# Mutations in a nanobody directed at a Pseudomonas DUF4440 protein

The nanobody covers a surface formed by β-strands, neighbouring loops and part of a helix on a DUF4440 domain-containing protein from Pseudomonas. All structures here are computed, as is every judgement that a mutation strengthens, weakens or preserves binding; none is measured.

Target sequence: MSMQMKARIRELEARLHQREVQLDESILRALLAEGFVEFGASGQVWTKTDVITGLQNEAFVARTIHDFELRELAADIVLATYRCGSSSADGVVSFSLRSSIWRKHLDDWQMVFHQGTKIPSLL

Starting nanobody: QVQLQESGGGLVQAGGSLRLSCAASGSTISGWFVGWYRQAPGKQRELVAVILGGATNYADSVKGRFTISRDNAKNTVYLQMDSLRPEDTAVYYCNAEDSNTGNEEYWGQGTQVTVSS

Structure prediction before any mutation:
């Protein structure tokens, strides 16, 4: 696994956290694969359409990426894992563990799957 | 390129207080994620306090005793440590990340805190 691939996938994860990307449906549709599914940290299941709609209608949450790791599972399929810091409206920073599966599509990557697991304390 | 410099560590008796500073140069860190980590000999690095924008949080082991704060005019983040205990003895590091880019995180060199019983 190259350092360039790790940096690229981290960049794509970070783009999904940016407000301007979250408000741009065309960018979101390019970054999320058809059949994309997310298992949310609260136990909800989100489809591609649910995520796109939710991001456009909800208040922005600042997020950060920590302990980013990338593991190649197969040709053109990678697993990304990281700890995600987020600020909430109640003035509290919380953390979650995140995993994503990215698959190369044409000349770039799309997220196929995302899962968050809420952490009850700082790790 | 951003550089972080911790200061304010030292030797203090149990029950005492110290204030650590994390001063940034090379870019403003207003609104950035800043975390204070500590590492005692033979132990894994532990995150003890965080600030992101105006939001904060603390590890259970320091909650109620430590307070993280930010002075944007001085481009500096502080960790006020009260009611210090010998188990707080560690090297303390600040860590910062711009949440808008998410591409890079920065670490300071660390400052030693030693709490005597």
């Amino acid at each position: 696994m190259s350092m360039q691939m790790k940096a690229r996938i981290r960049e794509l994860e970070a783009r999904l956290h940016q407000r301007e990307v979250q408000l741009d449906e065309s960018i979101l549709r390019a970054l999320l694969a058809e059949g994309f599914v997310e298992f949310g940290a609260s136990g909800q299941v989100w489809t591609k359409t649910d995520v796109i709609t939710g991001l456009q209608n909800e208040a922005f949450v600042a997020r950060t990426i920590h302990d980013f790791e990338l593991r190649e599972l197969a040709a053109d399929i990678v697993l990304a894992t990281y700890r995600c810091g987020s600020s909430s409206a109640d003035g509290v920073v919380s953390f979650s563990l995140r995993s994503s599966i990215w698959r190369k599509h044409l000349d770039d990557w799309q997220m196929v799957f995302h899962q968050g697991t809420k952490i009850p304390s700082l790790l | 390129q951003v550089q972080l410099q911790e200061s304010g560590g030292g030797l203090v008796q149990a029950g005492g207080s110290l204030r650590l500073s994390c001063a940034a140069s090379g870019s403003t860190i207003s609104g950035w994620f800043v975390g204070w980590y500590r590492q005692a000999p033979g132990k894994q690095r532990e995150l003890v306090a965080v600030i992101l924008g105006g939001a904060t949080n603390y590890a259970d082991s320091v909650k109620g005793r430590f307070t993280i704060s930010r002075d944007n005019a001085k481009n500096t983040v502080y960790l006020q440590m009260d009611s210090l205990r010998p188990e707080d003895t560690a090297v303390y590091y600040c860590n910062a990340e711009d949440s808008n880019t998410g591409n890079e995180e920065y670490w300071g060199q660390g400052t030693q805190v030693t709490v005597s019983s």

Numbering runs sequentially along each chain and follows no antibody scheme. Mutations are always in the binder. Each variant is made from, and compared with, the reference, meaning the best design so far, which is initially the starting nanobody.

## 1. Asn95His and Asn103Met

Binding is evaluated for Asn95His with Asn103Met, both in CDR3, and the pair is predicted to weaken it. His95 does not maintain the asparagine's faint contact with target His66, while Met103 settles against target Arg10 and Glu11. Binder Glu97 gains a hydrogen bond to target His66 but loses its contact with Thr64 and its bond to the Ile65 backbone. This rearrangement may outweigh the new packing.

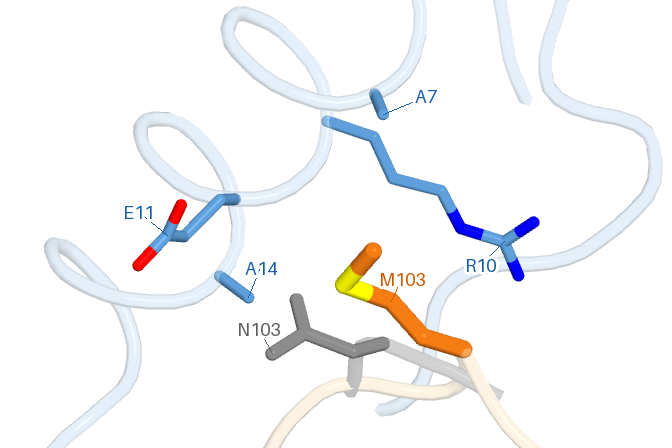
Asn103Met near target Arg10, Glu11 and Ala14, with the old side chain in gray, the new one in orange and target residues in blue. In every panel, a dashed line is a polar contact in that particular model; some don't hold up in repeat predictions, and the text doesn't count them.

## 2. Leu52Arg

If Leu52Arg is tested, it is expected to come out far behind the reference. Leu52, in CDR2, rests against target Ala62, Ser86 and Ser87, and with arginine no reliable complex is modelled. A long, charged side chain probably fits poorly among these small, uncharged residues.

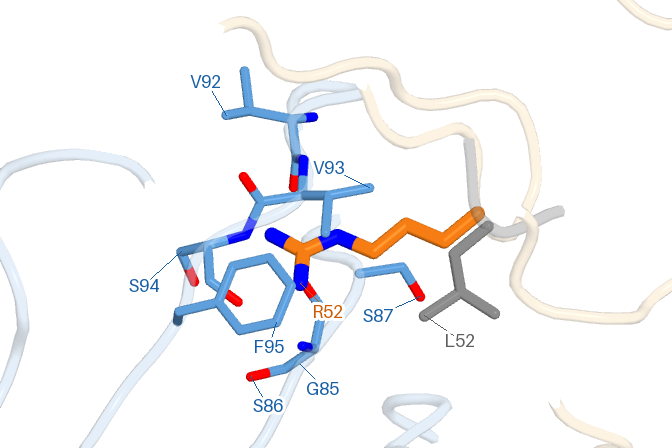
Leu52Arg, laid onto the reference pose, near target Ser86, Ser87 and Val93.

## 3. Leu52Asn and Asn103Glu

The binder with Leu52Asn and Asn103Glu is predicted to underperform the reference. Asn52 touches and hydrogen-bonds to target Ser87 but gives up Ala62 and Ser86. Glu103 makes a backbone hydrogen bond to target Arg10, yet brings its negative charge close to Glu11. Binder Asn100 also loses its backbone bond to target Gln18. Reduced packing and charge repulsion could both contribute.

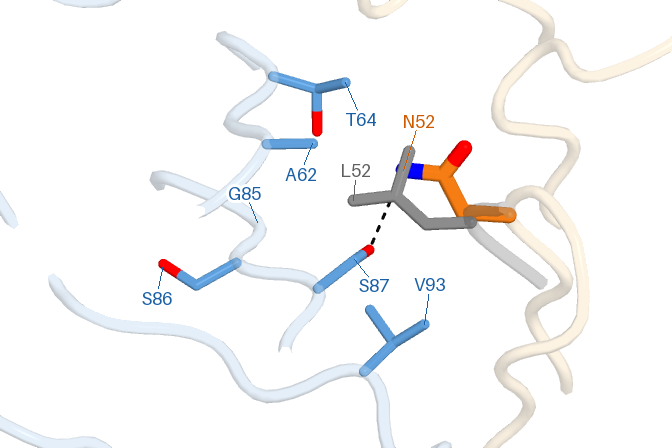
Leu52Asn beside target Ala62, Ser86 and Ser87.

## 4. Phe33Asn and Ala55Ile

Phe33Asn with Ala55Ile is predicted to hurt binding severely, and the variant cannot be placed with confidence. In the reference, Phe33 of CDR1 lies against target Thr64, His66 and Phe95, and Ala55 of CDR2 fits against target Ser87, Gly91 and Val92. Losing the aromatic ring or crowding the alanine's site could each be responsible.

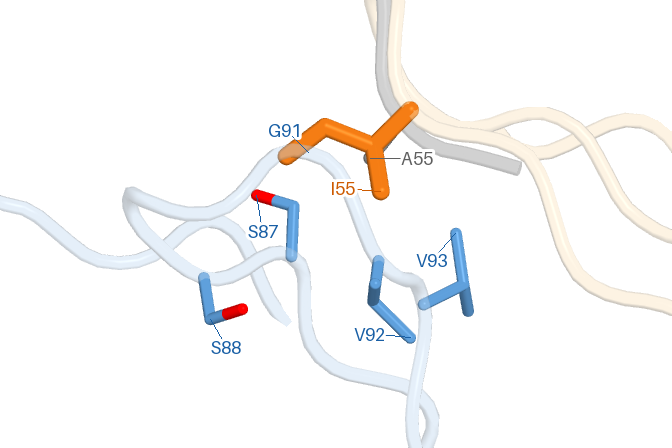
Ala55Ile, laid onto the reference pose, near target Ser87, Gly91 and Val92.

## 5. Phe33Gln and Asn103Gln

A variant carrying Phe33Gln and Asn103Gln should, by computation, fall far behind the reference. No dependable binding mode emerges. Asn103 only grazes the target helix, so the likelier cause is loss of the Phe33 ring, whose broad nonpolar face an amide cannot reproduce. The pairing leaves this unproven.

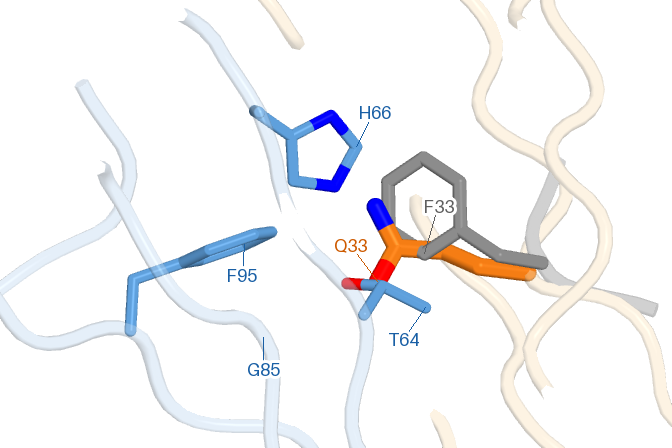
Phe33Gln near target Thr64, His66 and Phe95.

## 6. Glu97Trp

The binder with Glu97Trp is predicted to bind less well than the reference. Glu97, in CDR3, forms a salt bridge with target Arg10, touches Thr64 and hydrogen-bonds to the Ile65 backbone. Tryptophan trades these for packing and a hydrogen bond with target His66. Binder Leu47 also loses target Phe95, and binder Asn100 its bond to target Gln18, suggesting that the bulky ring disturbs the wider fit.

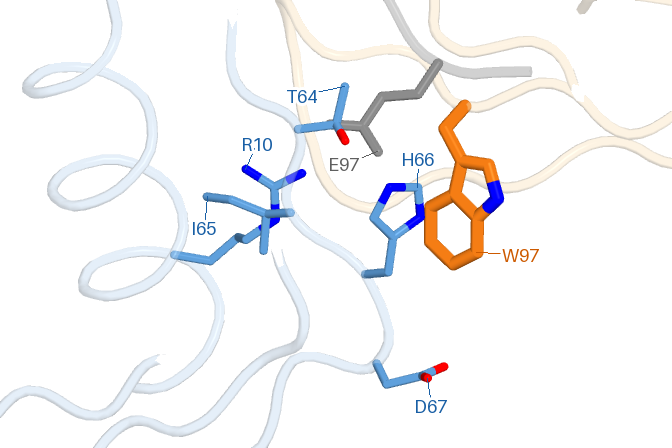
Glu97Trp near target Arg10, Thr64, Ile65 and His66.

## 7. Asn57Asp

Binding is evaluated for Asn57Asp, which is predicted to impair it greatly. Asn57, in CDR2, hydrogen-bonds to the backbone of target Val93 and contacts Val93 and Leu122. The aspartate variant yields no trustworthy complex. Since the two side chains are similar in size, the probable cost is a negative charge placed among nonpolar residues and backbone.

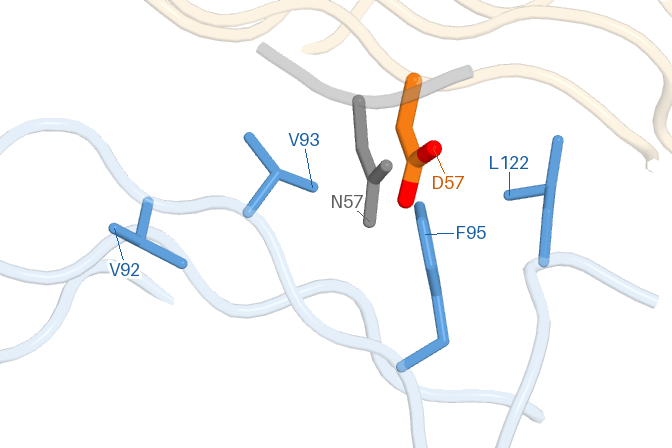
Asn57Asp near target Val93, Phe95 and Leu122.

## 8. Ala55Trp and Thr101His

If Ala55Trp and Thr101His are tested together, they are expected to trail the reference by a wide margin. The position of this variant on the target is uncertain. Thr101, in CDR3, only brushes target Ala14 and Gln18, whereas Ala55 sits directly against target Ser87, Gly91 and Val92. As with isoleucine, crowding at position 55 is plausible, although neither replacement is examined alone.

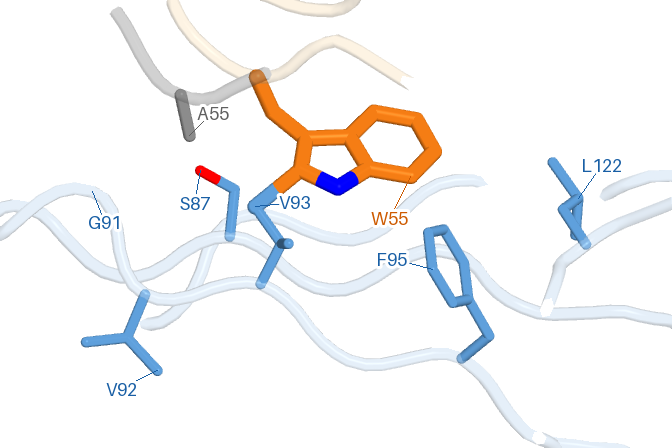
Ala55Trp near target Ser87, Gly91, Val92 and Val93.

## 9. Asn57Met

The binder with Asn57Met is predicted to fall short of the reference. Methionine gives up the backbone hydrogen bond and packing with target Val93, reaching instead to Phe95 and the stretch from Ile119 to Leu122. Binder Asp60 gains a hydrogen bond to target Ser121, but binder Leu47, Val50 and Leu52 lose target Phe95, Val93 and Ala62, respectively. The longer side chain seems to gain its contacts at its neighbours' expense.

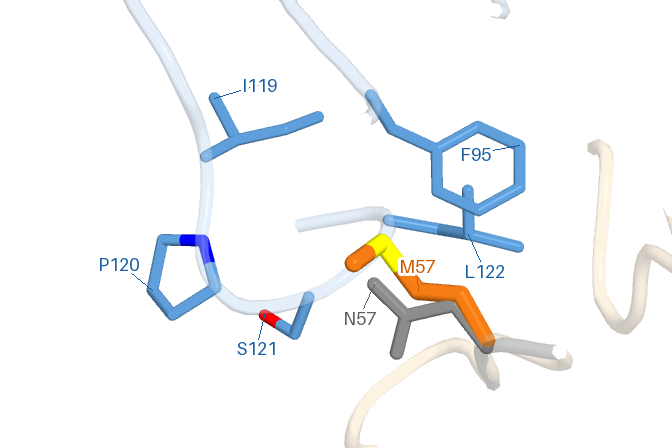
Asn57Met near target Phe95, Ile119 and Leu122, with the reference binder laid onto the new pose.

## 10. Ile51Val and Leu52Asn

Ile51Val with Leu52Asn, both in CDR2, is predicted to reduce binding. Val51 loses the isoleucine's marginal contact with target Val93. Asn52 again hydrogen-bonds to target Ser87, without the leucine's packing against Ala62, Ser86 and Ser87. Both Asn52 variants fare worse, which suggests that this bond is a poor substitute for nonpolar contact.

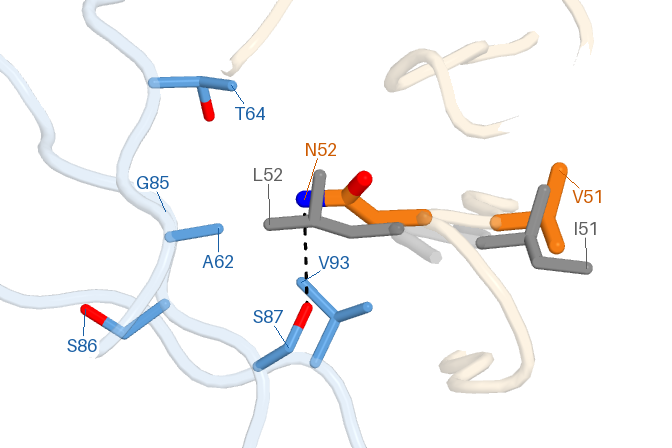
Leu52Asn and Ile51Val near target Ala62, Ser87 and Val93.

## 11. Ser99Arg and Asn100Ser

A variant with Ser99Arg and Asn100Ser, both in CDR3, is expected to come out behind the reference. Ser99 only skims target Ala62, Arg63 and Thr64. Arg99 leans on Ala62 and makes a backbone hydrogen bond to target Gln18, while position 100 loses its own bond to that residue. These contacts do not explain the decline.

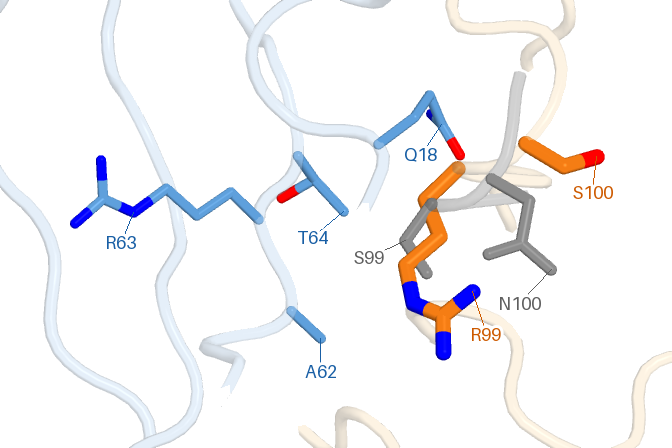
Ser99Arg and Asn100Ser near target Gln18, Ala62 and Arg63.

## 12. Val50Ile and Asn57Glu

The binder with Val50Ile and Asn57Glu, both in CDR2, is predicted to underperform the reference. Ile50 keeps target Phe95 and Leu122 but loses Val93. Glu57 leaves target Val93 and Leu122 for Phe95 and Ser121. The whole pose shifts, drawing binder Phe33 away from target Thr64 and Phe95 and onto Leu122. Added bulk or charge may prevent the original fit.

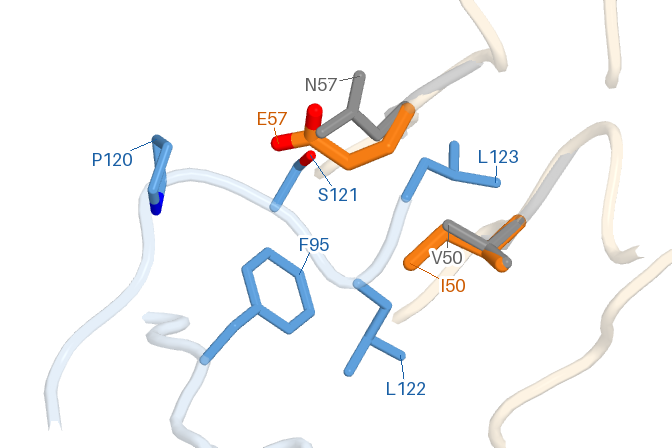
Asn57Glu and Val50Ile near target Phe95, Ser121 and Leu122, with the reference binder laid onto the new pose.

## 13. Ala59Met

Binding is evaluated for Ala59Met, which is predicted neither to help nor to hurt appreciably. At this CDR2 position, both side chains make only glancing contact with target Leu122, so the extra length apparently finds little to engage. The mutation is not carried forward.

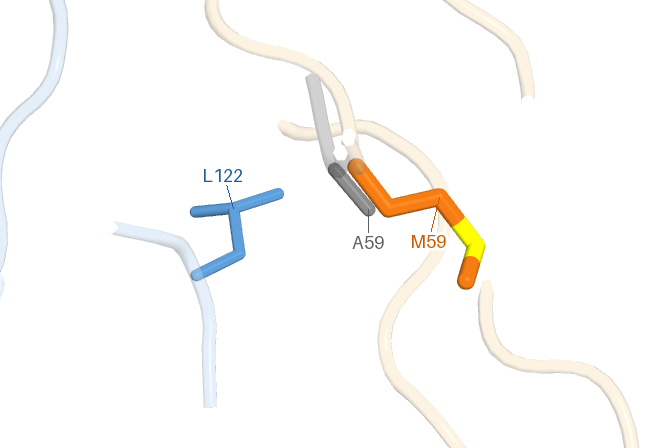
Ala59Met beside target Leu122.

## 14. Glu97Asp and Asn103Val

If Glu97Asp and Asn103Val are tested, they are expected to come out about level with the reference. The shorter Asp97 loses the salt bridge with target Arg10 and the bond to the Ile65 backbone, while Val103 remains marginal, near Arg10. Binder Leu52 picks up target Thr64. The salt bridge therefore appears dispensable in this setting. Neither mutation is kept.

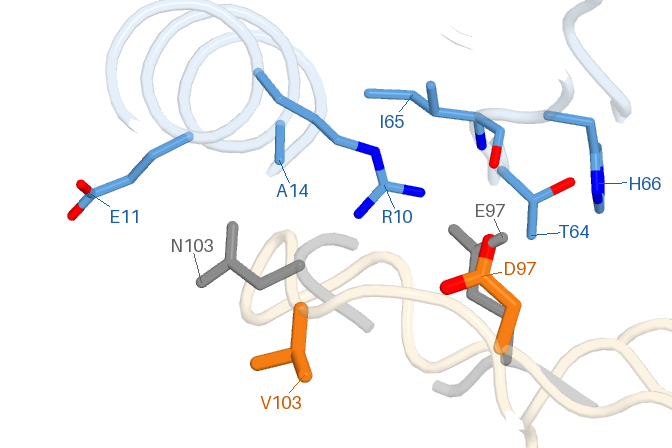
Glu97Asp and Asn103Val near target Arg10, Thr64 and Ile65.

## 15. Thr56Tyr

The binder with Thr56Tyr is predicted to outbind the reference. With either residue, this CDR2 position forms backbone-to-backbone hydrogen bonds with target Gly91 and Val93, like one β-strand pairing with another. The ring adds no evident target contact, so the contacts leave the gain unexplained. Tyrosine might help hold the segment in its pairing conformation. This variant becomes the reference.

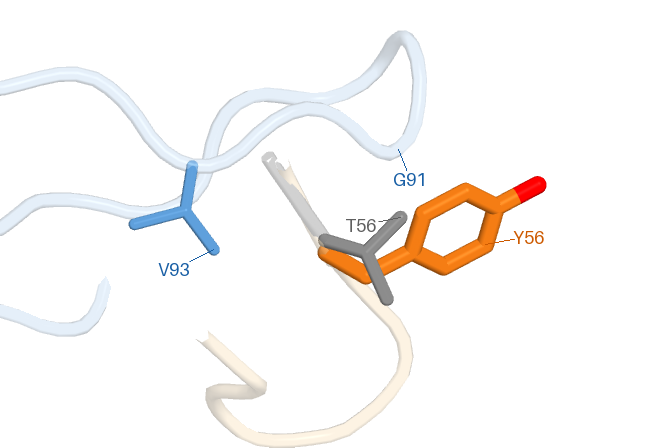
Thr56Tyr beside target Gly91 and Val93.

## 16. Asn57Ala and Ser99Val

Asn57Ala with Ser99Val is predicted to improve binding over the Tyr56 reference. Ala57 still touches target Val93, without the hydrogen bond or the Leu122 contact, and Val99 now rests on target Ala62. Binder Asn103 gains contact with target Ala14 and Ile65 and a hydrogen bond to the Arg63 backbone. The salt bridge from binder Glu97 to target Arg10 is lost, as are backbone bonds from binder Asn100 to target Gln18 and binder Gly102 to target Arg10.

Compact nonpolar side chains may allow a closer fit, but their contributions cannot be separated. Both mutations enter the reference.

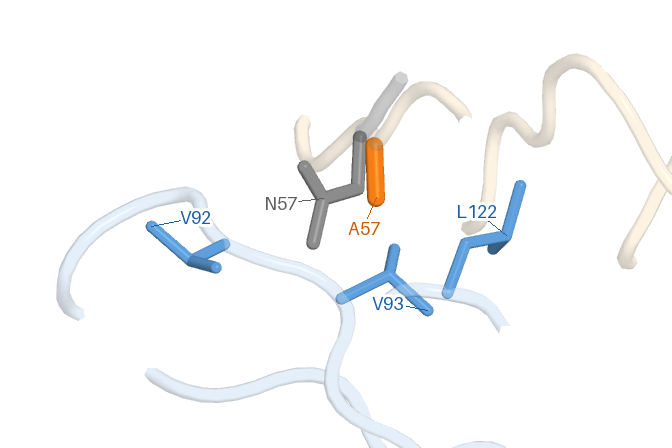
Asn57Ala near target Val92, Val93 and Leu122.

## 17. Tyr56Thr

If the reversion Tyr56Thr is tested, it is expected to land far behind the new reference. The backbone pairing with target Gly91 and Val93 persists. Binder Asn103, however, loses target Ala14, Arg63 and Ile65, while binder Gly102 regains its bond to target Arg10. Tyrosine is thus favoured in both backgrounds, perhaps through an indirect effect on how the binder sits, and it stays.

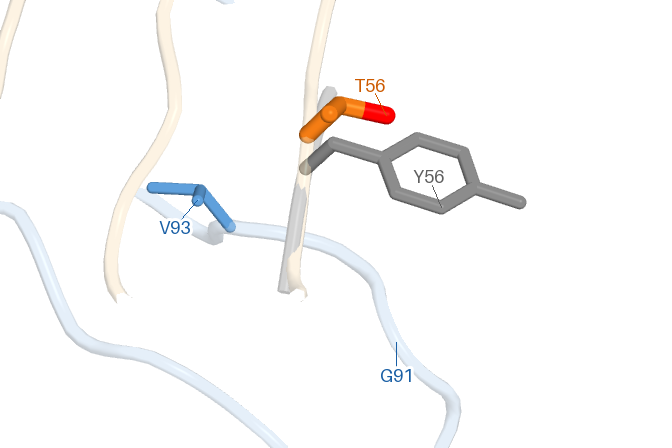
Tyr56Thr beside target Gly91 and Val93.

## 18. Leu52Tyr and Gly102Thr

The binder with Leu52Tyr and Gly102Thr is predicted to be much weaker than the reference, and no convincing complex is obtained. Tyrosine may be too large for the leucine's site against target Ala62, Ser86 and Ser87. Gly102 lies only loosely against target Arg10, Ala14 and Gln18, but replacing a glycine could also restrict the CDR3 backbone.

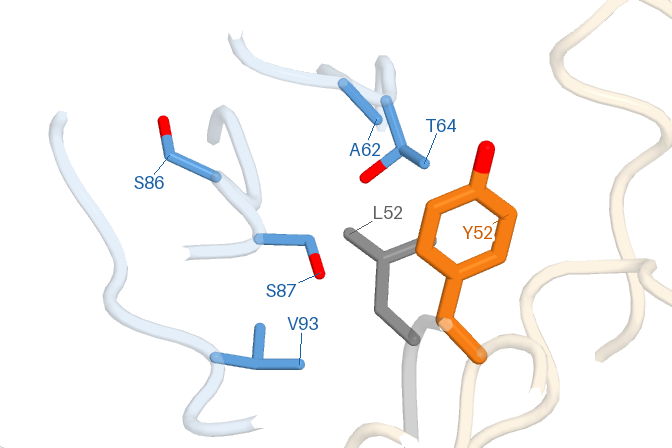
Leu52Tyr near target Ala62, Ser86 and Ser87.

## 19. Leu52Ile and Asn95Thr

Binding is evaluated for Leu52Ile with Asn95Thr, and the pair is predicted to damage it badly. The docking arrangement is again unresolved. Isoleucine is as nonpolar as leucine but branches closer to the backbone, so shape may matter against target Ala62, Ser86 and Ser87. Asn95 scarcely reaches target His66, though an effect of its replacement cannot be excluded.

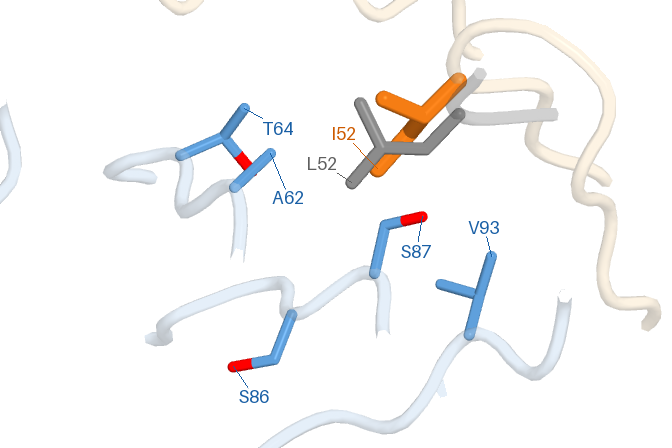
Leu52Ile near target Ala62, Thr64, Ser86 and Ser87.

## The final design

The best design overall is variant 16, which carries Thr56Tyr, Asn57Ala and Ser99Val. It is predicted to bind better than the starting nanobody, with moderate confidence in the modelled interface.

Final nanobody: QVQLQESGGGLVQAGGSLRLSCAASGSTISGWFVGWYRQAPGKQRELVAVILGGAYAYADSVKGRFTISRDNAKNTVYLQMDSLRPEDTAVYYCNAEDVNTGNEEYWGQGTQVTVSS

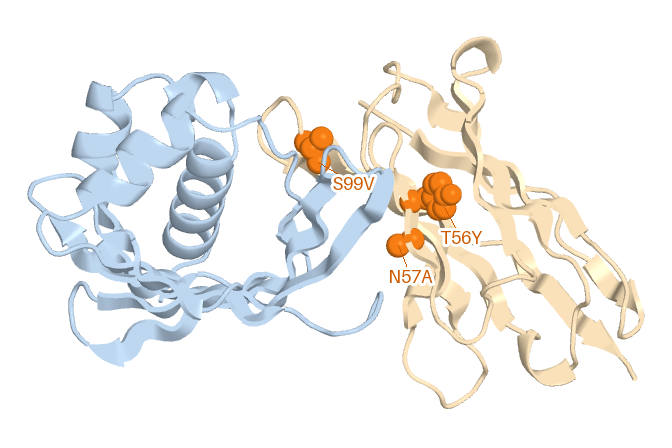
The whole final complex, with the target in pale blue, the binder in pale orange and side chains that differ from the start as orange spheres.

## What the predictions favour

The modelled interface centres on the target's strands. Binder Phe33 covers target Thr64, His66 and Phe95, while binder Leu47 and Val50 together cover target Val93, Phe95 and Leu122. The predictions favour keeping these side chains nonpolar, with an aromatic ring at 33, although that position is only changed alongside others.

In CDR2, they favour leucine at 52 against target Ala62, Ser86 and Ser87, and a small residue at 55 beside target Gly91. Position 56 pairs with the target backbone and does better as tyrosine than as threonine, the best-supported gain here. Alanine at 57, against target Val93, and valine at 99, against target Ala62, are favoured as a pair.

CDR3 appears more adaptable. In the final model, binder Glu97 and Asn103 hydrogen-bond to the backbone of target Ile65 and Arg63, respectively, and the salt bridge to target Arg10 does not seem necessary.

The predictions argue against small or polar amides in place of Phe33, any of the tested replacements for Leu52, bulk at 55, acidic or long side chains at 57, and tryptophan at 97. They also give little reason to add a contact that displaces neighbouring residues from the target's strands.